# Editing a nanobody against a DUF2769 protein

The target is a DUF2769 domain-containing protein from Methanomicrobiales.

Target sequence, possibly a single domain: MDVFEETIQSLSGKSSVDKAAAIAEMHEKCPCPGCPTYNRCASEAKEKLFCINGRSFMCISDQKTCACPTCGLGQSVGLKNTSFCTRGSEMGQRYEHTIWGTSLLK

Starting nanobody, numbered sequentially rather than by an antibody scheme: QVQLQESGGGLVQPGGSLRLSCAASGFTDSFYADSWVRQAPGEGREWVSSILWEGGDTYYADSVKGRFTIARDNVKNTLYLLMDSLKSDDTAVYYCARFRFLEKEISWGQGTQVTVSS

Folding the sequences together gives this model.
């Protein structure tokens, strides 16, 4: 079990209120607004923390230089993927073969 | 184990709409993904759509994007698939599935038939 899975396991042990508060704190600290891929549409919609919340709803479709590899918050929670705003959350990307990929089709 | 039961299938004309429901029982924690998968006669299963836990990140197959909407009511523990602009190619048995991330297990429903025919 890696650092990300430990983070998720810790969150799963919290009440719904405490989990929401923990996610809200990460959202506040998220540096995505400084990323070259981020734009005004996402800022006005208050979209960030894509690594947990998932890809941009309708604001970010074109990836530019990705800052995720150097994101301090992402490193502390043990992210292994990148490009979350266009591709989906860490969980979505780790389990895409199970969720919408080949595992469900076999 | 979670138990899943689909409903809402039926016969509908092309261009019509239908709402599928998937009632889940046997509570799971908040780290799962719910999916709709369909199987047309004589074909393999085709992934249709998924929704991740409380955050609601949604994914759609290209064949249904813009026509189908996946939704979840956490109070009723019920997954929905809202299908609009239905085509004959959408005819299939539709299954709901729940993948539990930490257990790495998939639970399946029995399926509900959707037939799009004039």
């Amino acid at each position: 079990m890696d650092v990300f899975e430990e983070t998720i396991q810790s969150l799963s042990g919290k009440s719904s209120v405490d989990k929401a508060a923990a996610i809200a704190e990460m959202h506040e600290k998220c540096p995505c607004p400084g990323c070259p891929t981020y734009n005004r549409c996402a800022s006005e919609a208050k979209e960030k923390l894509f690594c947990i919340n998932g890809r941009s709803f309708m604001c970010i479709s074109d990836q530019k230089t990705c800052a995720c590899p150097t994101c301090g918050l992402g490193q502390s929670v043990g992210l292994k993927n990148t490009s979350f705003c266009t591709r989906g959350s860490e969980m979505g990307q780790r389990y895409e073969h199970t969720i919408w990929g080949t595992s469900l089709l076999k | 184990q979670v138990q899943l039961q689909e409903s809402g299938g039926g016969l509908v004309q092309p261009g019509g709409s239908l709402r599928l429901s998937c009632a889940a029982s046997g509570f799971t924690d908040s780290f799962y993904a719910d999916s709709w998968v369909r199987q047309a006669p004589g074909e393999g299963r085709e992934w249709v759509s998924s929704i991740l836990w409380e955050g609601g990140d949604t994914y759609y197959a290209d064949s249904v994007k813009g026509r189908f909407t996946i939704a979840r009511d956490n109070v009723k523990n019920t997954l929905y698939l809202l299908m609009d602009s239905l085509k004959s190619d959408d005819t299939a048995v539709y299954y709901c599935a729940r993948f539990r991330f930490l257990e790495k297990e998939i639970s399946w429903g029995q399926g509900t038939q959707v037939t799009v025919s004039s």

All structures and binding outcomes here are computed predictions, not laboratory measurements.

## The CDR3 and CDR2 loops

Q: Before I order F101E, is it predicted to hurt binding?

A: Yes, predicted binding suffers. In the starting design, our first parent, CDR3's Phe101 rests against the target's Met91, Tyr95 and Ile99. With glutamate, the binder cannot be placed reliably, probably because a charge suits this nonpolar patch poorly.

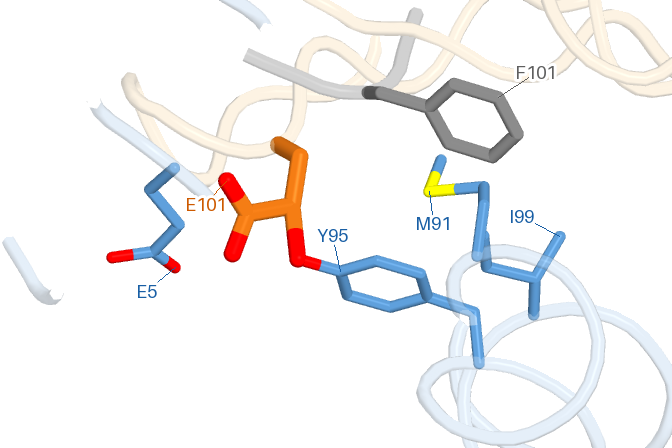
F101E near Met91, Tyr95 and Ile99, with the old side chain gray, the new one orange and target residues blue. Each close-up shows one of several predicted models, with close polar atoms joined by dashes; some don't hold up in repeat predictions, and the text doesn't count them.

Q: Do L52W and K104R together raise predicted binding?

A: They don't; they lower it. The parent's Leu52 lies against target Ile99, while its Lys104 grazes target Glu5 and Tyr95. The new design has no dependable pose. Tryptophan may be too bulky, but its effect cannot be separated from arginine's.

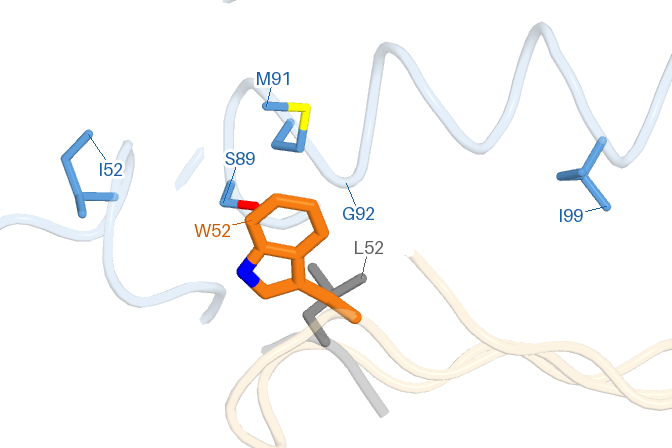
L52W with the target's Met91, Gly92 and Ile99.

Q: What would you anticipate from F101L?

A: A decline in predicted binding. Leucine is hydrophobic like the ring it replaces beside target Met91, Tyr95 and Ile99, yet the pose becomes uncertain. This suggests that phenylalanine's size or flat aromatic shape matters too.

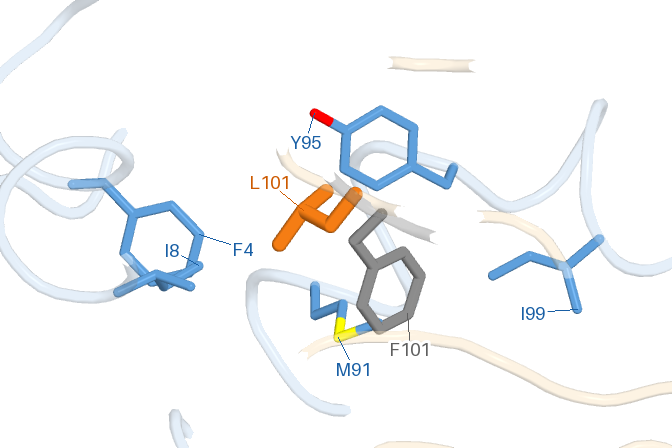
F101L with the target's Phe4, Ile8, Met91 and Tyr95.

Q: Is D57R predicted to improve on the parent?

A: No, it is a step backward. CDR2's Asp57 sits against target Gly54, and with arginine no trustworthy pose emerges. A long, positive side chain may be unwelcome so near the target's Arg55.

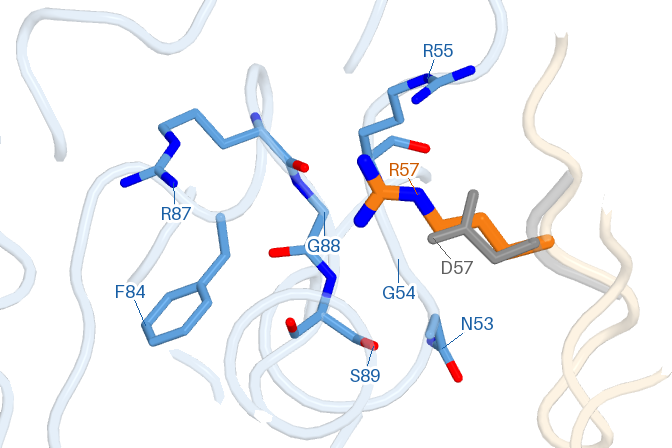
D57R laid onto the parent's pose, near the target's Asn53, Gly54 and Arg55.

Q: Does D57N weaken modelled binding?

A: Yes, on this parent it does. Asparagine keeps roughly the shape of the aspartate touching target Gly54 but removes its charge. The binder's placement becomes uncertain, so contacts cannot explain the decline.

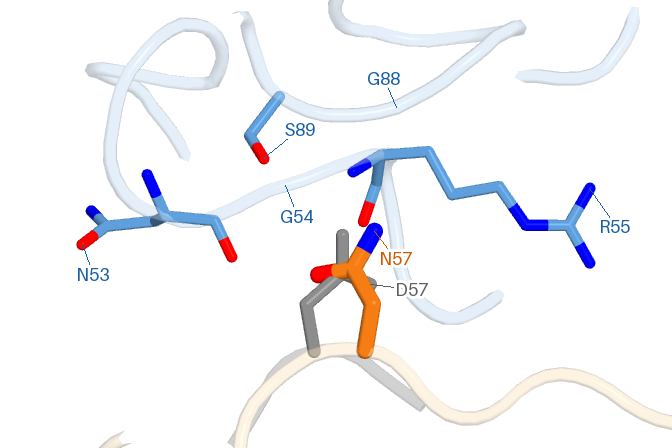
D57N with the target's Asn53, Gly54 and Arg55.

Q: Could W53Y cost the binder some of its grip?

A: No, the predicted grip stays about as before, and the parent is kept. The binder's Trp53 leans on target Met91, whereas the smaller tyrosine finds no lasting partner. That contact appears to contribute little here.

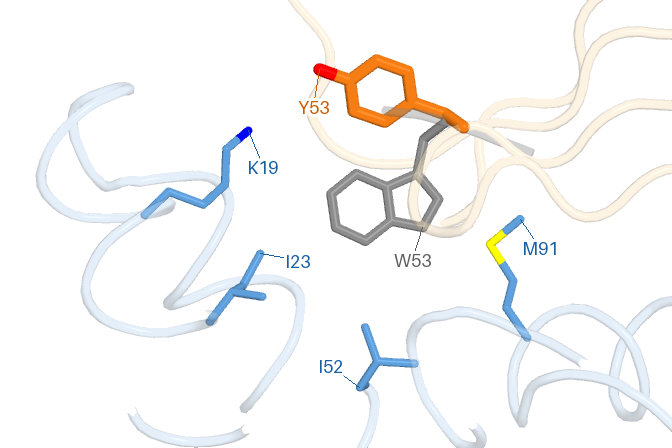
W53Y with the target's Lys19, Ile23 and Met91.

Q: Before S50Y goes on the order sheet, does it hurt binding?

A: No, it is predicted to help, and this design becomes the parent. CDR2's Ser50 only brushes target Ile99 and Trp100. Tyrosine lays its ring against target Tyr95 and Glu96 and hydrogen-bonds to the latter, putting both its nonpolar and polar character to use.

The pose also shifts. The binder's Ala33 now touches target Tyr95 and its Ser35 hydrogen-bonds to that residue, while its Phe101 loses contact with it. Framework Val37 meets target Trp100. The gain may partly reflect this wider rearrangement.

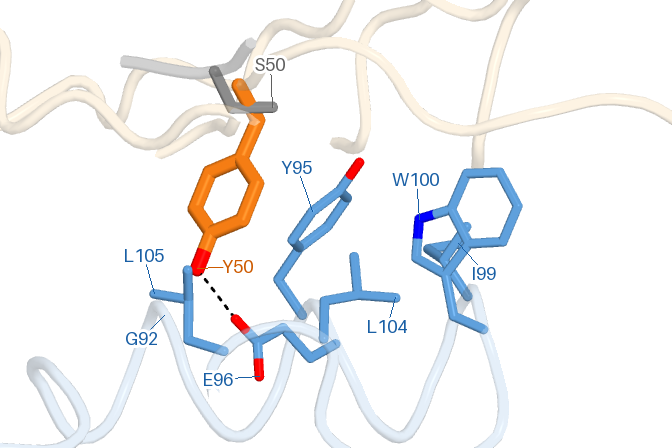
S50Y with the target's Tyr95, Glu96, Ile99 and Trp100.

## CDR1 and its neighbors

Q: Do F31M and S35A raise predicted binding?

A: They don't; they lower it sharply, leaving no reliable pose. The parent's Phe31 nestles among target Ile8, Leu11, Ser12 and Met91, and its Ser35 hydrogen-bonds to target Tyr95. Methionine gives up the rigid ring and alanine the hydroxyl. Either loss, or both, could be responsible.

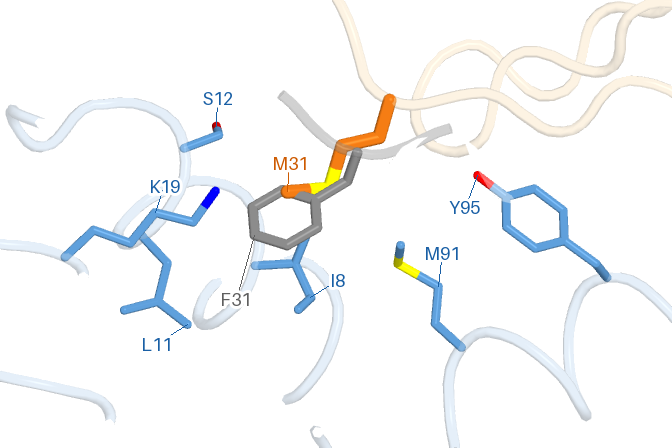
F31M with the target's Ile8, Leu11, Ser12 and Met91.

Q: If you tried S30F with L102I, what would you expect?

A: A decline in modelled binding. The binder's Ser30 skims target Ser12, while Phe30 reaches target Lys19. Its Leu102 covers target Glu5, Ile8 and Gln9, but isoleucine, branching nearer the backbone, keeps only Gln9. Elsewhere, binder Trp53 leaves Lys19, and binder Phe101 trades target Phe4 and Arg94 for Tyr95. Poorer CDR3 packing is a plausible cause, though neither edit is isolated.

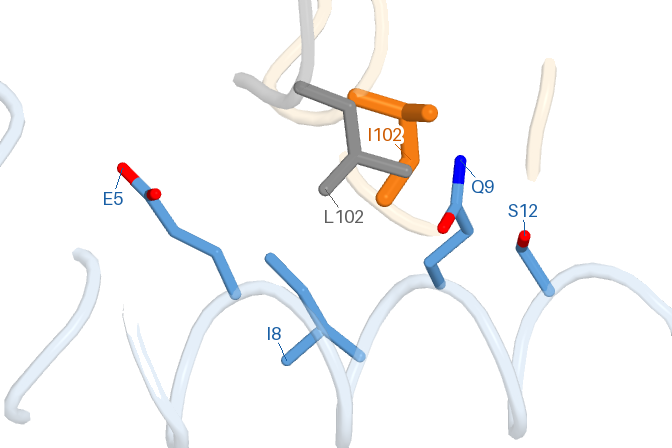
L102I with the target's Glu5, Ile8 and Gln9.

Q: Would S30G be a predicted improvement on the parent?

A: No, it is roughly equal, and the parent stays. The binder's Ser30 hardly reaches target Ser12, and glycine makes no consistent contact, so there seems little to lose.

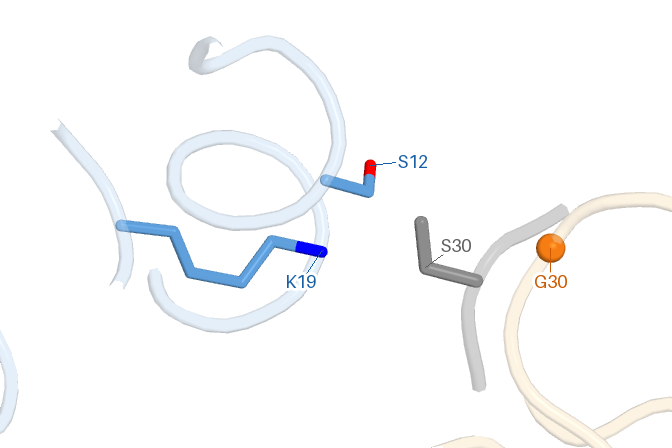
S30G with the target's Ser12 and Lys19.

Q: Do Y32Q and L102G weaken binding?

A: Yes, they are predicted to. The binder's Tyr32 has only a glancing contact with target Met91, whereas its Leu102 lies across target Glu5, Ile8 and Gln9. Neither replacement holds a contact. Leucine's packing is the more visible loss, but Y32Q may also contribute.

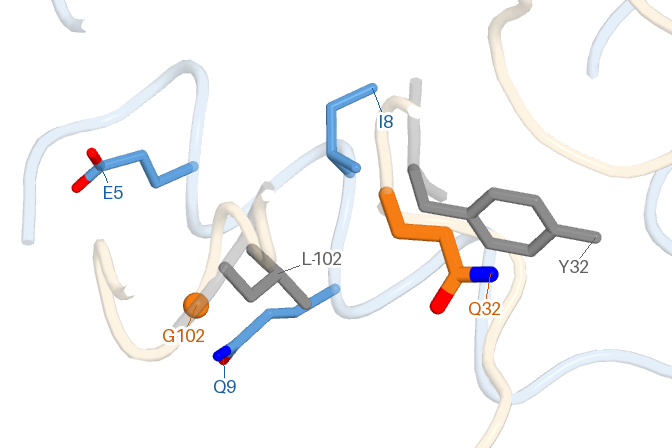
The L102G and Y32Q design with the target's Glu5, Ile8 and Gln9.

Q: Could L52F loosen the binder's grip?

A: Yes, the modelled grip loosens. In this parent, Leu52 meets target Met91 and Gly92. Phenylalanine keeps both and adds Tyr95, but binder Trp53 loses target Lys19. As with the earlier tryptophan, a large ring may fit awkwardly here, so an added contact need not mean a gain.

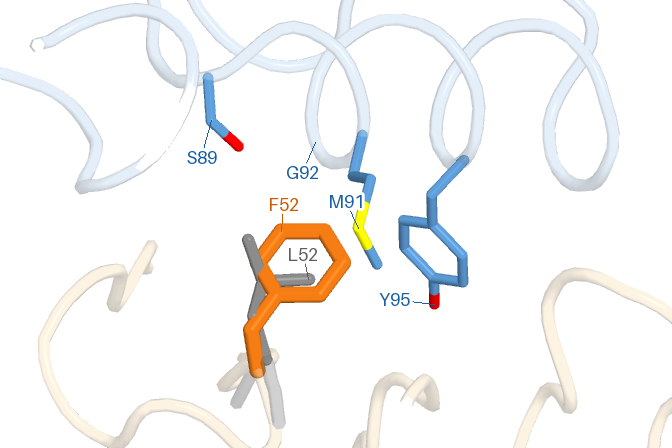
L52F with the target's Met91, Gly92 and Tyr95.

Q: Before I order A33V, should I expect it to hurt binding?

A: No, it helps in the prediction and gives the new parent. Like alanine, the binder's Val33 touches target Tyr95, and its extra methyl groups probably fill the space more snugly. Binder Phe31 gains target Lys19, and the backbone of binder Thr58 hydrogen-bonds to target Arg55, although binder Leu52 loses target Gly92.

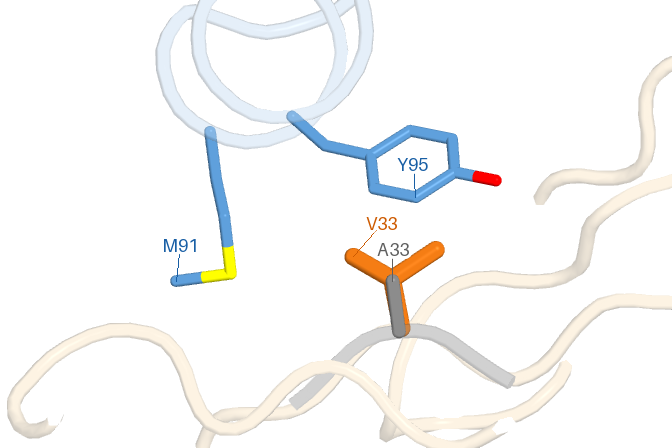
A33V with the target's Met91 and Tyr95.

## CDR2 and the edges of the interface

Q: Do D29S and D57G raise binding?

A: They don't; predicted binding is flat, and neither is kept. The binder's Asp29 grazes target Ser12, while serine has no regular partner. Its Asp57 touches target Gly54 and hydrogen-bonds to the backbone of target Arg55, whereas glycine merely brushes target Asn53. Binder Tyr59 takes up a bond to that backbone, perhaps compensating, though binder Ser35 and Thr58 lose their hydrogen bonds.

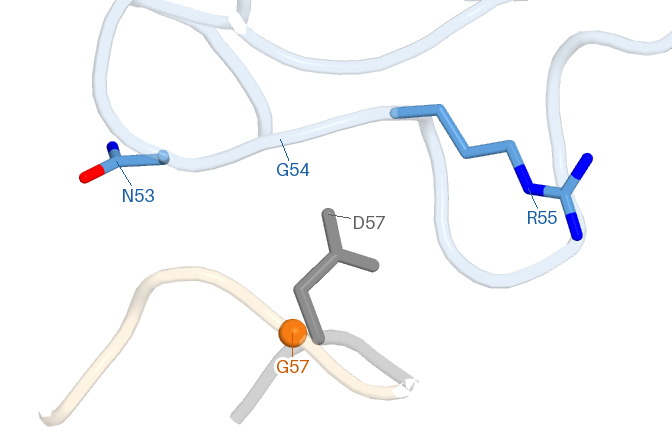
D57G with the target's Asn53, Gly54 and Arg55.

Q: What outcome would you anticipate for Y50A?

A: A large decline in predicted binding. The parent's Tyr50 presses on target Tyr95, Glu96 and Leu104 and hydrogen-bonds to Glu96. Alanine retains only the Tyr95 contact. Binder Phe31 also loses target Lys19, and binder Tyr59 loses target Arg55. Tyr50 appears to be an anchor, though this edit cannot separate the ring's role from the hydroxyl's.

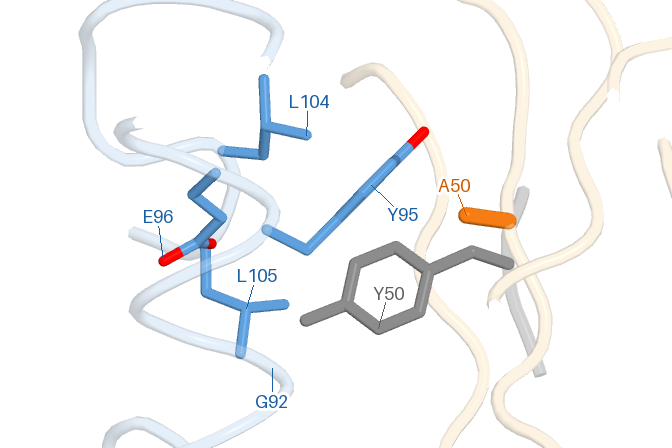
Y50A with the target's Tyr95, Glu96 and Leu104.

Q: Is the S30E design predicted to improve on the parent?

A: No, it is about equal, so serine stays. In this parent, Ser30 hydrogen-bonds to target Lys19, and glutamate makes that a salt bridge. The attraction may be offset by the cost of drawing charged groups away from water.

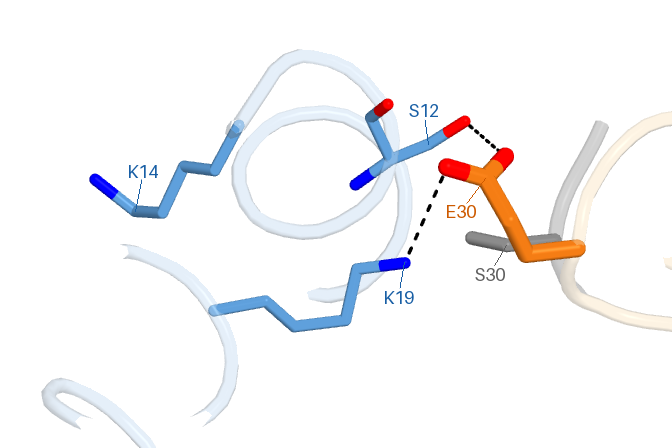
S30E with the target's Ser12, Lys14 and Lys19.

Q: Does pairing D57N with Y59N weaken binding?

A: No, it strengthens predicted binding, and both edits pass into the parent. The binder's Asn57 keeps aspartate's contacts with target Gly54 and the Arg55 backbone, and adds target Asn53. Binder Tyr59 lies against target Arg55, Gly88 and Leu105; the smaller Asn59 keeps Leu105 and hydrogen-bonds to Arg55. On the other hand, binder Thr58 loses its backbone bond to Arg55, and binder Lys65 brings a like charge near it.

D57N alone fares worse on the starting design, so its effect seems to depend on Y59N or on the intervening edits, or else Y59N outweighs it.

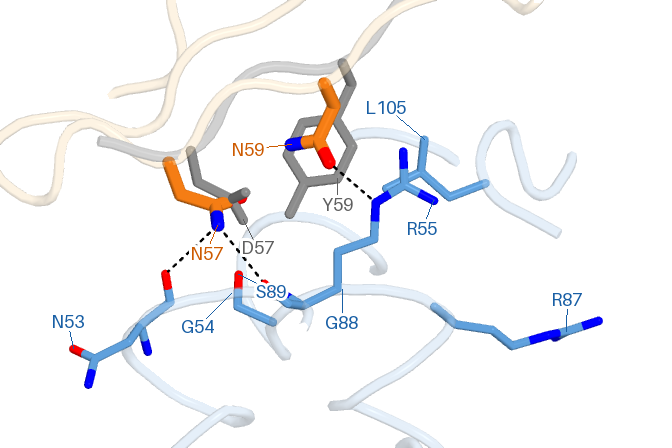
Y59N and D57N with the target's Asn53, Gly54, Arg55 and Leu105.

Q: Could L102P cost the binder some grip?

A: No, the computed grip is much the same, and leucine stays. Proline keeps the contacts with target Glu5 and Gln9 and exchanges Ile8 for Met1. Its nonpolar ring apparently offers enough surface to stand in for leucine.

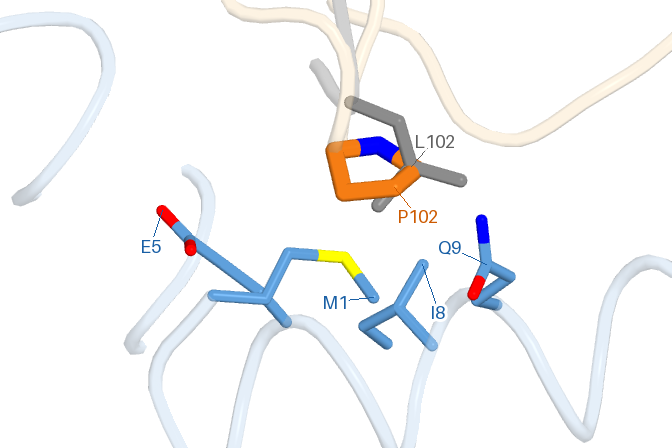
L102P with the target's Met1, Glu5, Ile8 and Gln9.

## The whole interface

The best design carries A33V, S50Y, D57N and Y59N. Its predicted binding is far better than the starting design's, and its interface is modelled with confidence.

Final sequence: QVQLQESGGGLVQPGGSLRLSCAASGFTDSFYVDSWVRQAPGEGREWVSYILWEGGNTNYADSVKGRFTIARDNVKNTLYLLMDSLKSDDTAVYYCARFRFLEKEISWGQGTQVTVSS

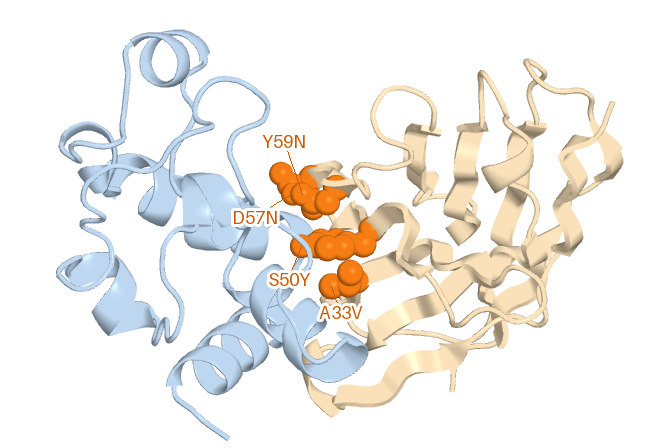
The final complex, with the target pale blue, the binder pale orange and side chains that differ from the start as orange spheres.

The predictions favor a binder that surrounds the target's helix from Met91 to Trp100. The clearest preference is tyrosine at binder position 50, which lies against target Tyr95 and hydrogen-bonds to target Glu96. Valine at 33 adds compact nonpolar bulk against target Met91 and Tyr95.

They also favor phenylalanine at binder position 101 and, on the evidence of a paired edit only, phenylalanine at 31 with serine at 35. Both rings span target Ile8 and Met91 in the final design. At the target's Asn53 to Arg55 loop, small, neutral, hydrogen-bonding asparagines at binder positions 57 and 59 do well together.

Binder position 30 tolerates glycine or glutamate, 53 accepts tyrosine in the starting design, and 102 takes leucine or proline. The predictions argue against shrinking Tyr50, swapping Phe101 for a charged or aliphatic residue, putting a large ring at 52, or placing arginine at 57.